Ranking nanobody mutants against an anti-sigma factor antagonist

The target was an anti-sigma factor antagonist from Micrococcales.

Target sequence: MAADESGGIALRERTDASVVEVWGEIDVAMRSQAGAALATLLQRDLPVVVDMSGVTFMDSTGIAFLVQLASIGRAEGLAVTMVDPPAAVAEVLDIIGIAEIFDREPAAV

Starting nanobody, numbered sequentially along the chain: QLQLVESGGGLVQAGGSMRLSCAASRNIGNFLVGWHRQAPGKQRELVAKIEGTETDYADSVKGRFTISRDNTKNTVYLQMNSLKVEDTAVYYCAALNWDTLKVYWGQGTQVTVSS

Structure prediction before any mutation:
């Protein structure tokens, strides 16, 4: 029997940041959770931390979520930090050119 | 099972031009393809990428470099104009297969810009 809940995406509210926790296997089943997290972090307008320390697998749906998050960070001027992505995910982000967005501190402007 | 082979590198004077080629062993039409470079003592960085007709460039090369693709030859090009000494690096071709999320790298080609 296959497990029903193999991963997840959830936003944890912190006074100074939105912490997006990503764990387990990320695929199309997480699309609703991804959308909810994106909507909430946009409303909060605070720095974003993406904690991927629990991720074991990510398909193109998961990568699309990270691309959307990077795009929002750039467009809205929100600082986005990524913590402990799996090596395979980090390599994909590197080749598509958004890895540096996730590691940046907010600009002193 | 995809091989990428870079060619076209060499020595060029500052202000000059050079075109790099990345030949793929099979059809890469559904791939994101990028040129990356690594200068001595620095981290590898994305220079330009192409996906379908969409292109993007590092700020340091915008207006000087152009990435293009010929899918009939399974080849991606990087046209480099107004070259600077700072462009000296090993240039790598990389491809991402969106269907499998596998990433492929070439062996690199040296570009040396002399003043």
């Amino acid at each position: 029997m296959a497990a029903d809940e193999s991963g997840g995406i959830a936003l944890r509210e912190r006074t100074d940041a939105s912490v997006v926790e990503v764990w387990g296997e990320i695929d199309v089943a997480m699309r609703s959770q991804a959308g909810a997290a994106l909507a909430t972090l946009l409303q909060r307008d605070l720095p974003v931390v993406v904690d991927m320390s629990g991720v074991t697998f990510m398909d193109s749906t998961g990568i699309a979520f990270l691309v959307q998050l990077a795009s929002i960070g750039r467009a809205e001027g929100l600082a986005v930090t990524m913590v402990d992505p799996p090596a395979a995910v980090a390599e994909v982000l590197d080749i598509i050119g958004i890895a540096e967005i996730f590691d940046r501190e907010p600009a002193a402007v | 099972q995809l091989q990428l082979v870079e060619s076209g590198g060499g020595l060029v004077q500052a202000g000059g031009s050079m075109r790099l080629s990345c030949a793929a062993s099979r059809n890469i039409g559904n791939f994101l393809v990028g040129w990356h470079r690594q200068a001595p003592g620095k981290q590898r960085e994305l220079v330009a990428k192409i996906e379908g007709t969409e292109t993007d460039y590092a700020d340091s090369v915008k207006g000087r470099f152009t990435i293009s693709r010929d899918n009939t030859k399974n080849t991606v090009y990087l046209q480099m104009n107004s070259l600077k000494v700072e462009d000296t690096a090993v240039y790598y071709c990389a491809a991402l297969n969106w269907d499998t999320l596998k990433v492929y790298w070439g062996q690199g080609t040296q570009v040396t810009v002399s003043s």

All structures and effects on binding were computed, not measured.

The first mutant carried L101→F and V103→R in the binder's CDR3, and its predicted affinity fell far below that of the starting design. L101 had rested on target D59 and S60, and V103 on target E91 and I95. Arginine might seem a natural partner for E91, but the mutant could not be placed reliably on the target, so there was no evidence for such a pair. The start remained the running best.

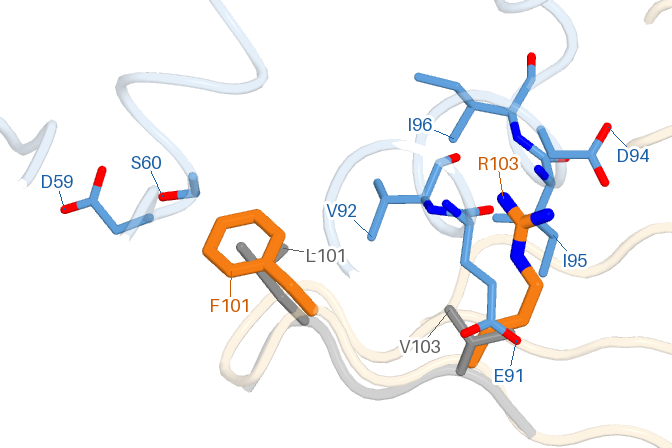
L101→F and V103→R overlaid on the earlier pose, with old side chains in gray, new ones in orange and target residues, including D59, S60, E91 and I95, in blue. Each close-up shows one of several predicted models, with close polar atoms joined by dashes; the description keeps to bonds found in a majority of the models.

Against the running best, L96→Y with L101→W was predicted to make a much poorer binder. Binder L96 had lain against V92 and I95, hydrophobic residues on a target helix. No dependable binding geometry emerged. The large rings may have crowded spaces that accommodated leucine, although either could have been responsible.

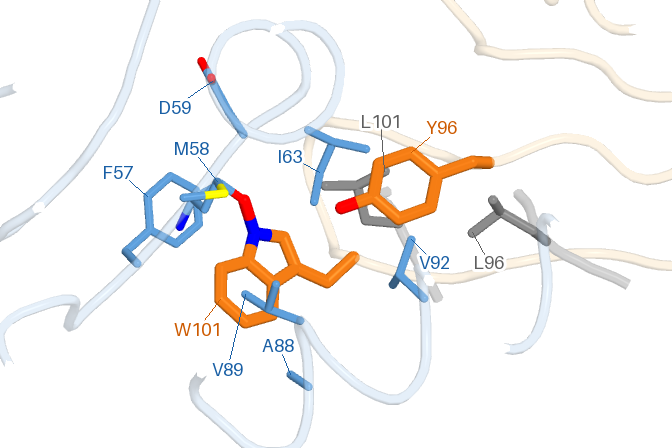
L96→Y and L101→W, with target F57, D59, I63 and V92.

Introduced together, F31→D and W98→F compromised the computed affinity. Binder F31, in CDR1, had made no lasting contact, whereas W98, in CDR3, had covered target I63 and I96. A smaller ring would plausibly bury less of these isoleucines, but the mutant's placement was uncertain and the new charge could also have mattered.

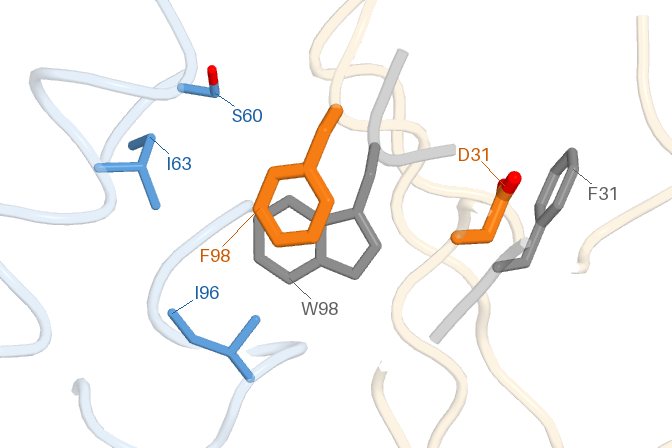
F31→D and W98→F, with target S60, I63 and I96.

Given V33→M and K102→P, the nanobody was expected to fall short of the running best in binding. Neither original residue had touched the target consistently, and the mutant had no reliable pose, so contacts did not explain the loss. Proline restricts the backbone and may have distorted CDR3 between the contacting residues L101 and V103.

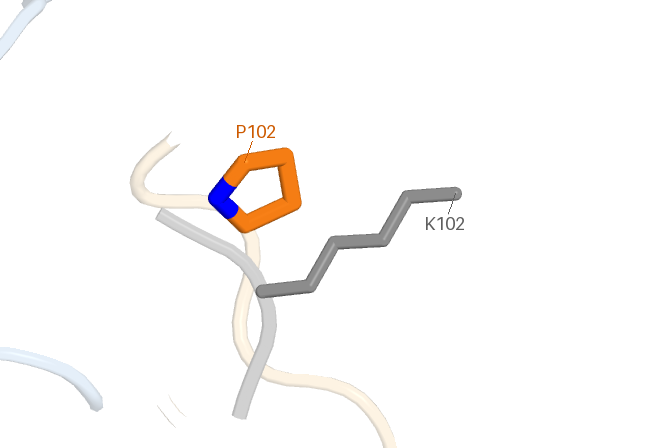
K102→P, with no target residue near enough to draw.

For the mutant pairing F31→L with K102→P, predicted affinity fell. Again neither position had held a steady contact, and the new complex was uncertain. The proline shared with the previous mutant was the natural suspect, though it was never tested alone.

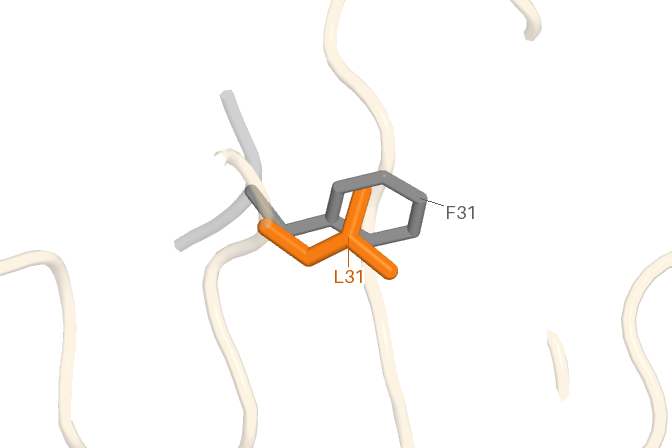
F31→L, with no target residue in range.

V33→M with E51→Q was predicted to make a better binder. Neither position, in CDR1 and CDR2 respectively, engaged the target steadily before or after. Elsewhere, binder V103 gained contact with target V92, while binder L32 lost its contact with target I96. The benefit was presumably indirect and could not be assigned to either mutation. Both were carried forward in the new running best.

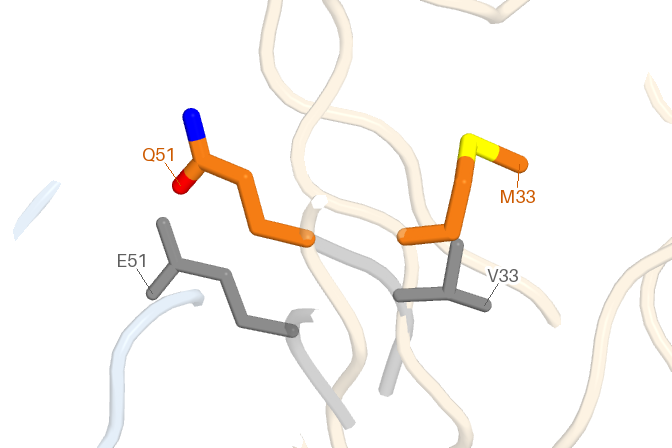
V33→M and E51→Q, with no target residue close enough to show.

Adding I28→T and W98→F reduced the modelled affinity. Binder position 28 had no steady contact in either form. W98 had pressed against target I63 and I96, but F98 only grazed target S60 and I96. Although binder W105 gained packing on target I95, the lost reach of the tryptophan offered the likeliest reading of the decline.

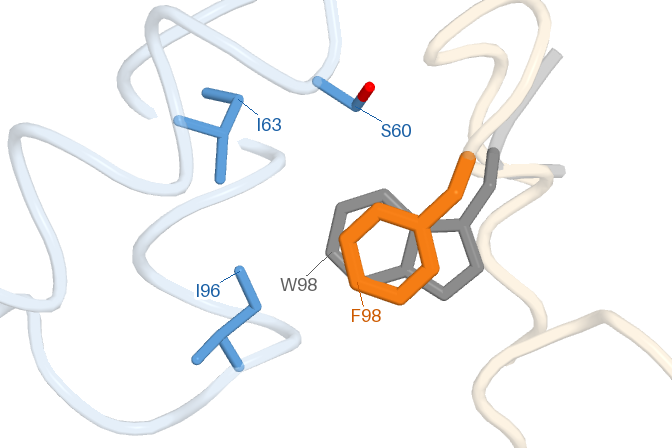
W98→F beside target S60, I63 and I96.

With A94→L and L101→F, the nanobody was expected to bind far more weakly than the running best. Binder A94 had sat against target I95, and L101 in this background against target D59 and I63. The mutant found no convincing pose. Where a side chain as short as alanine already reaches the target, there may be little room for leucine, although F101 had also appeared in an earlier large loss.

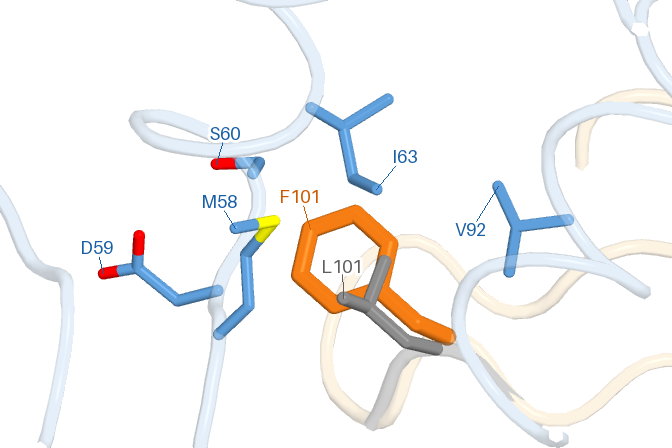
L101→F overlaid on the earlier pose, near target D59, S60, I63 and V92.

For V103→Y alone, predicted affinity stayed about level. Valine had contacted target E91, V92 and I95; tyrosine kept E91 and I95 but exchanged V92 for A88. Binder R44 gained salt bridges to target E91 and D94, and binder W105 met target I95, while binder L96 lost contact with it. The gains and losses apparently balanced, a reminder that new salt bridges need not improve a design. The running best was unchanged.

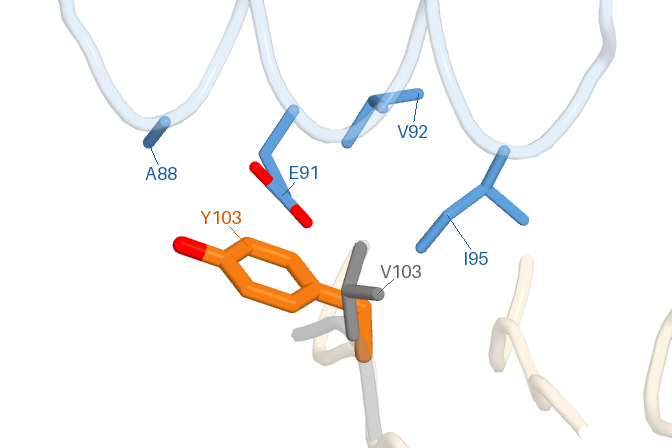
V103→Y beside target A88, E91, V92 and I95.

Against the running best, L101→M was predicted to yield a stronger binder. Leucine had touched target D59 and I63, and methionine kept both while also reaching S60 and V92. Its unbranched, flexible side chain probably fitted better between the target's loop and helices. As the only change, it could take the credit, and it joined M33 and Q51 in the running best.

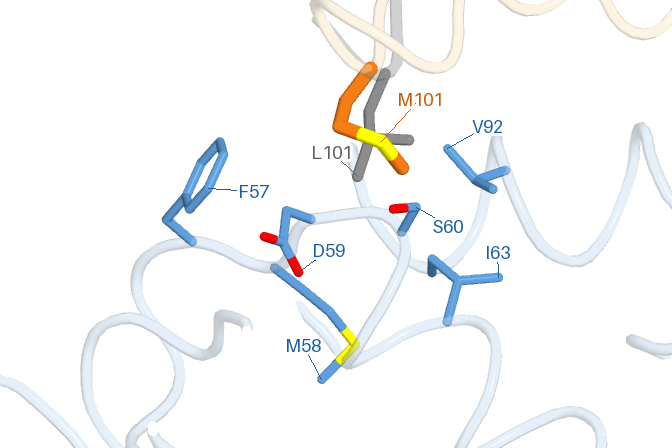
L101→M among target F57, M58, D59, S60, I63 and V92.

Introduced into that design, L32→I severely compromised the computed affinity. In the running best, binder L32 was again resting on target I96, but isoleucine made no lasting contact. Binder K49 also lost its hydrogen bond to the backbone of target I96, and binder L96 parted from target I95. Isoleucine branches closer to the backbone than leucine does, and that small difference in shape may have unsettled the neighboring contacts.

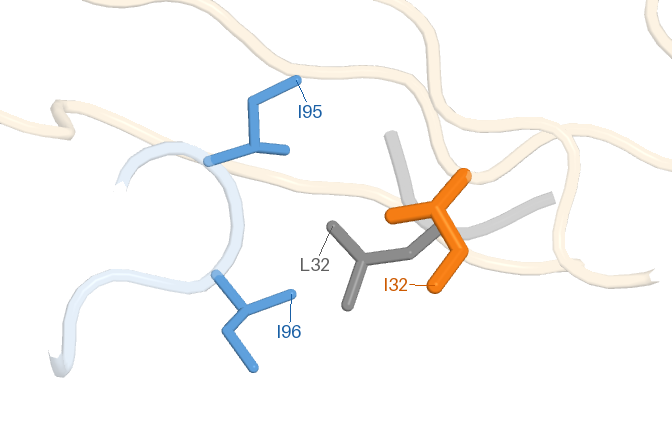
L32→I, with target I95 and I96.

Given M101→V and V103→N, the mutant was expected to fall far short of the running best in binding. M101 had spanned target D59, S60, I63 and V92, and V103 had lain along target E91, V92 and I95. No trustworthy pose was obtained. Valine probably lacked methionine's reach, while asparagine would have put a polar amide against a largely hydrophobic patch.

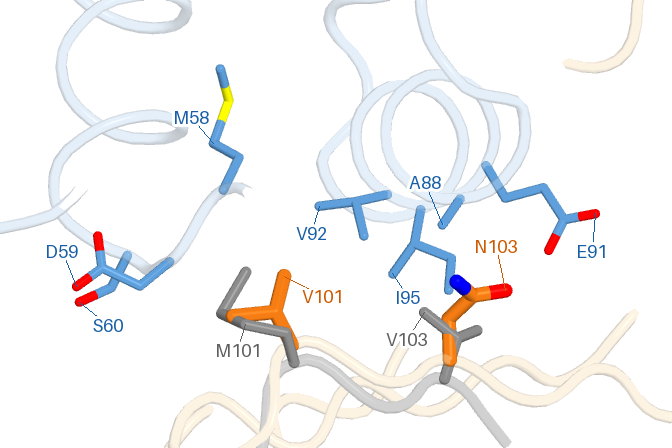
M101→V and V103→N, with target D59, S60, E91, V92 and I95.

For A94→Y with V103→L, predicted affinity dropped sharply. Both original residues had contacted target I95, and the mutant could not be positioned with confidence. Since binder position 103 had tolerated tyrosine, crowding at position 94 seemed the likelier cause. That agreed with the earlier A94→L pair, though neither mutant isolated the position.

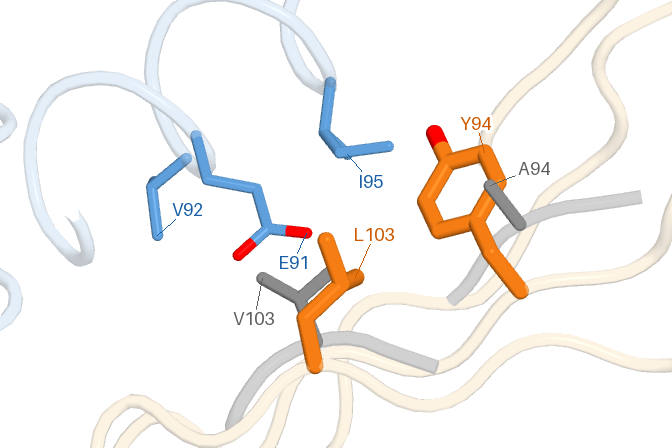
A94→Y and V103→L, with target E91, V92 and I95.

W98→F with M101→L was predicted to leave a far poorer binder. W98 had covered target S60, I63 and I96, whereas phenylalanine merely brushed S60. Leucine at 101 retained target D59 and I63 but gave up S60 and V92, reversing the earlier gain. Packing thinned at both positions, so both probably contributed.

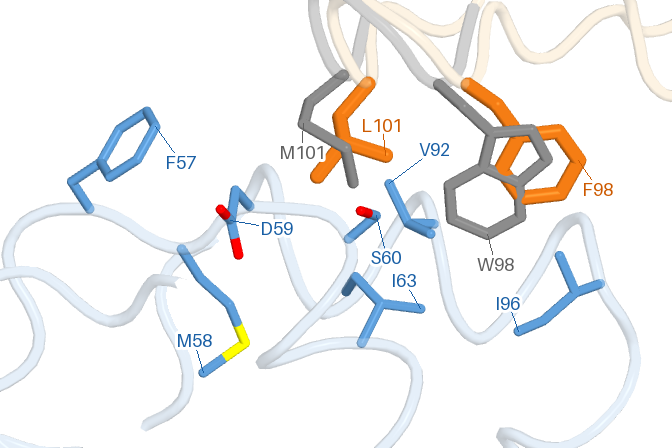
W98→F and M101→L, with target D59, S60, I63, V92 and I96.

Together, K49→Q and A95→K gave a much lower modelled affinity. Binder K49 had both leaned on target I96 and donated a hydrogen bond to its backbone. The shorter, neutral glutamine made only glancing contact with target I95 and I96. Binder position 95 scarcely reached the target as either alanine or lysine. The missing hydrogen bond was a plausible cause, although the new lysine could also have disturbed the base of CDR3.

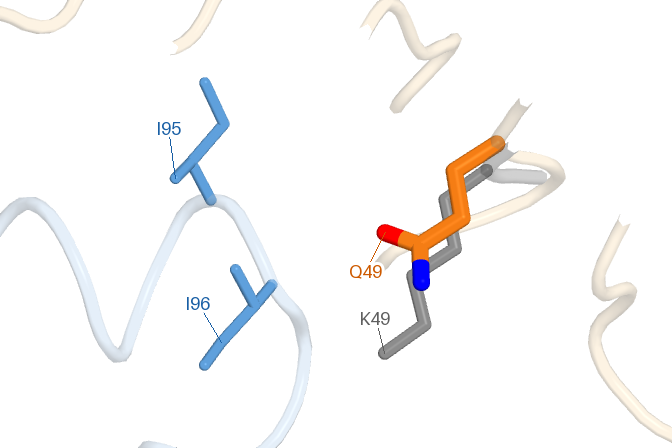
K49→Q beside target I95 and I96.

With M101→R and V103→K, the nanobody was expected to trail the running best in binding by a wide margin. The original residues had touched the acidic target residues D59 and E91, but also the hydrophobic I63, V92 and I95. The mutant's binding geometry was unresolved. Burying a charge means stripping away its water, a cost the nearby acids may not have repaid.

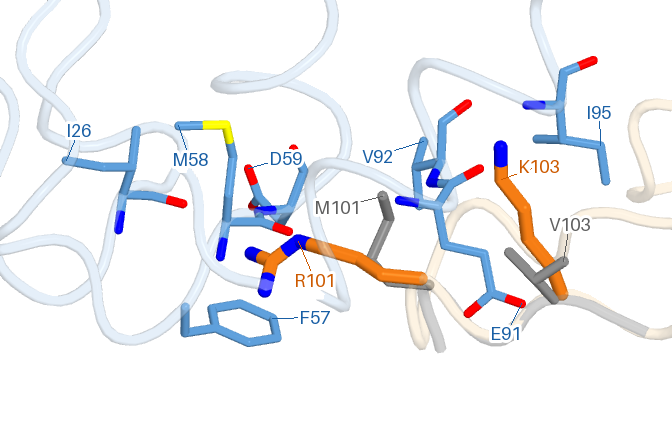
M101→R and V103→K overlaid on the earlier pose, near target F57, D59, E91, V92 and I95.

For M33→V with V103→Y, predicted affinity rose. Binder position 33, restored to valine, still made no steady contact. Tyrosine again traded target V92 for A88 while keeping E91 and I95. Binder M101 gained contact with target F57, and binder L96 lost target I95. Because V103→Y had been neutral earlier, the gain could have reflected the restored valine, the presence of M101 or their combination with tyrosine. This mutant became the running best.

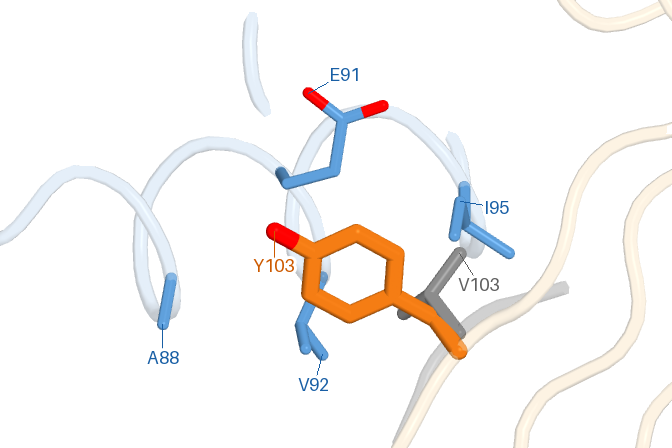
V103→Y, with target A88, E91, V92 and I95.

Against that design, M101→Y with Y103→D was predicted to make a much weaker binder. M101 had nestled among target F57, D59, I63 and V92, and Y103 had covered target A88, E91 and I95. No reliable complex emerged. A rigid ring may have fitted poorly at 101, while aspartate at 103 would have removed packing surface and brought a negative charge near target E91. Neither mutation was kept.

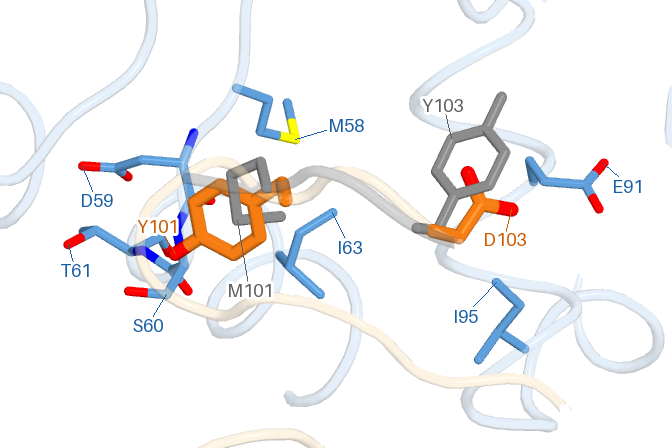
M101→Y and Y103→D overlaid on the earlier pose, near target D59, I63, E91 and I95.

The best design overall therefore differed from the start by E51→Q, L101→M and V103→Y. It was predicted to bind far better than the starting nanobody, with moderate confidence in its modelled interface.

Final sequence: QLQLVESGGGLVQAGGSMRLSCAASRNIGNFLVGWHRQAPGKQRELVAKIQGTETDYADSVKGRFTISRDNTKNTVYLQMNSLKVEDTAVYYCAALNWDTMKYYWGQGTQVTVSS

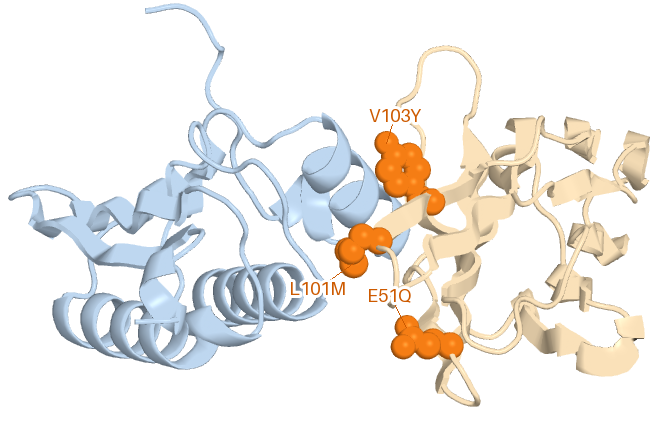
The whole final complex, with the target in pale blue, the binder in pale orange and side chains that differ from the start as orange spheres.

The predictions favored a binder that covered the target's helical residues I63, V92, I95 and I96 with closely fitting, mostly hydrophobic side chains, chiefly from CDR3. That meant a small alanine at binder position 94 against target I95, leucine at 96 against target V92, and a broad tryptophan at 98 across target S60, I63 and I96. Flexible methionine was preferred at 101, where it also reached the target loop at F57 and D59. Position 103 accepted valine or tyrosine, with tyrosine extending to target A88 in the best design.

Around this core, binder K49 and H36 formed hydrogen bonds to the backbone of target I96 and I95, respectively. Target E91 received a salt bridge from binder R44 and a hydrogen bond from W105, and binder L46 rested on target G97. Leucine was strongly favored over isoleucine at binder position 32, while Q51 was retained without a clear role. The predictions disfavored mutants with bulk at 94, phenylalanine at 98, aromatic rings at 101, charges at 101 or 103, proline at 102 or the loss of K49. Those warnings all came from paired mutations, so they applied most firmly to the combinations tried.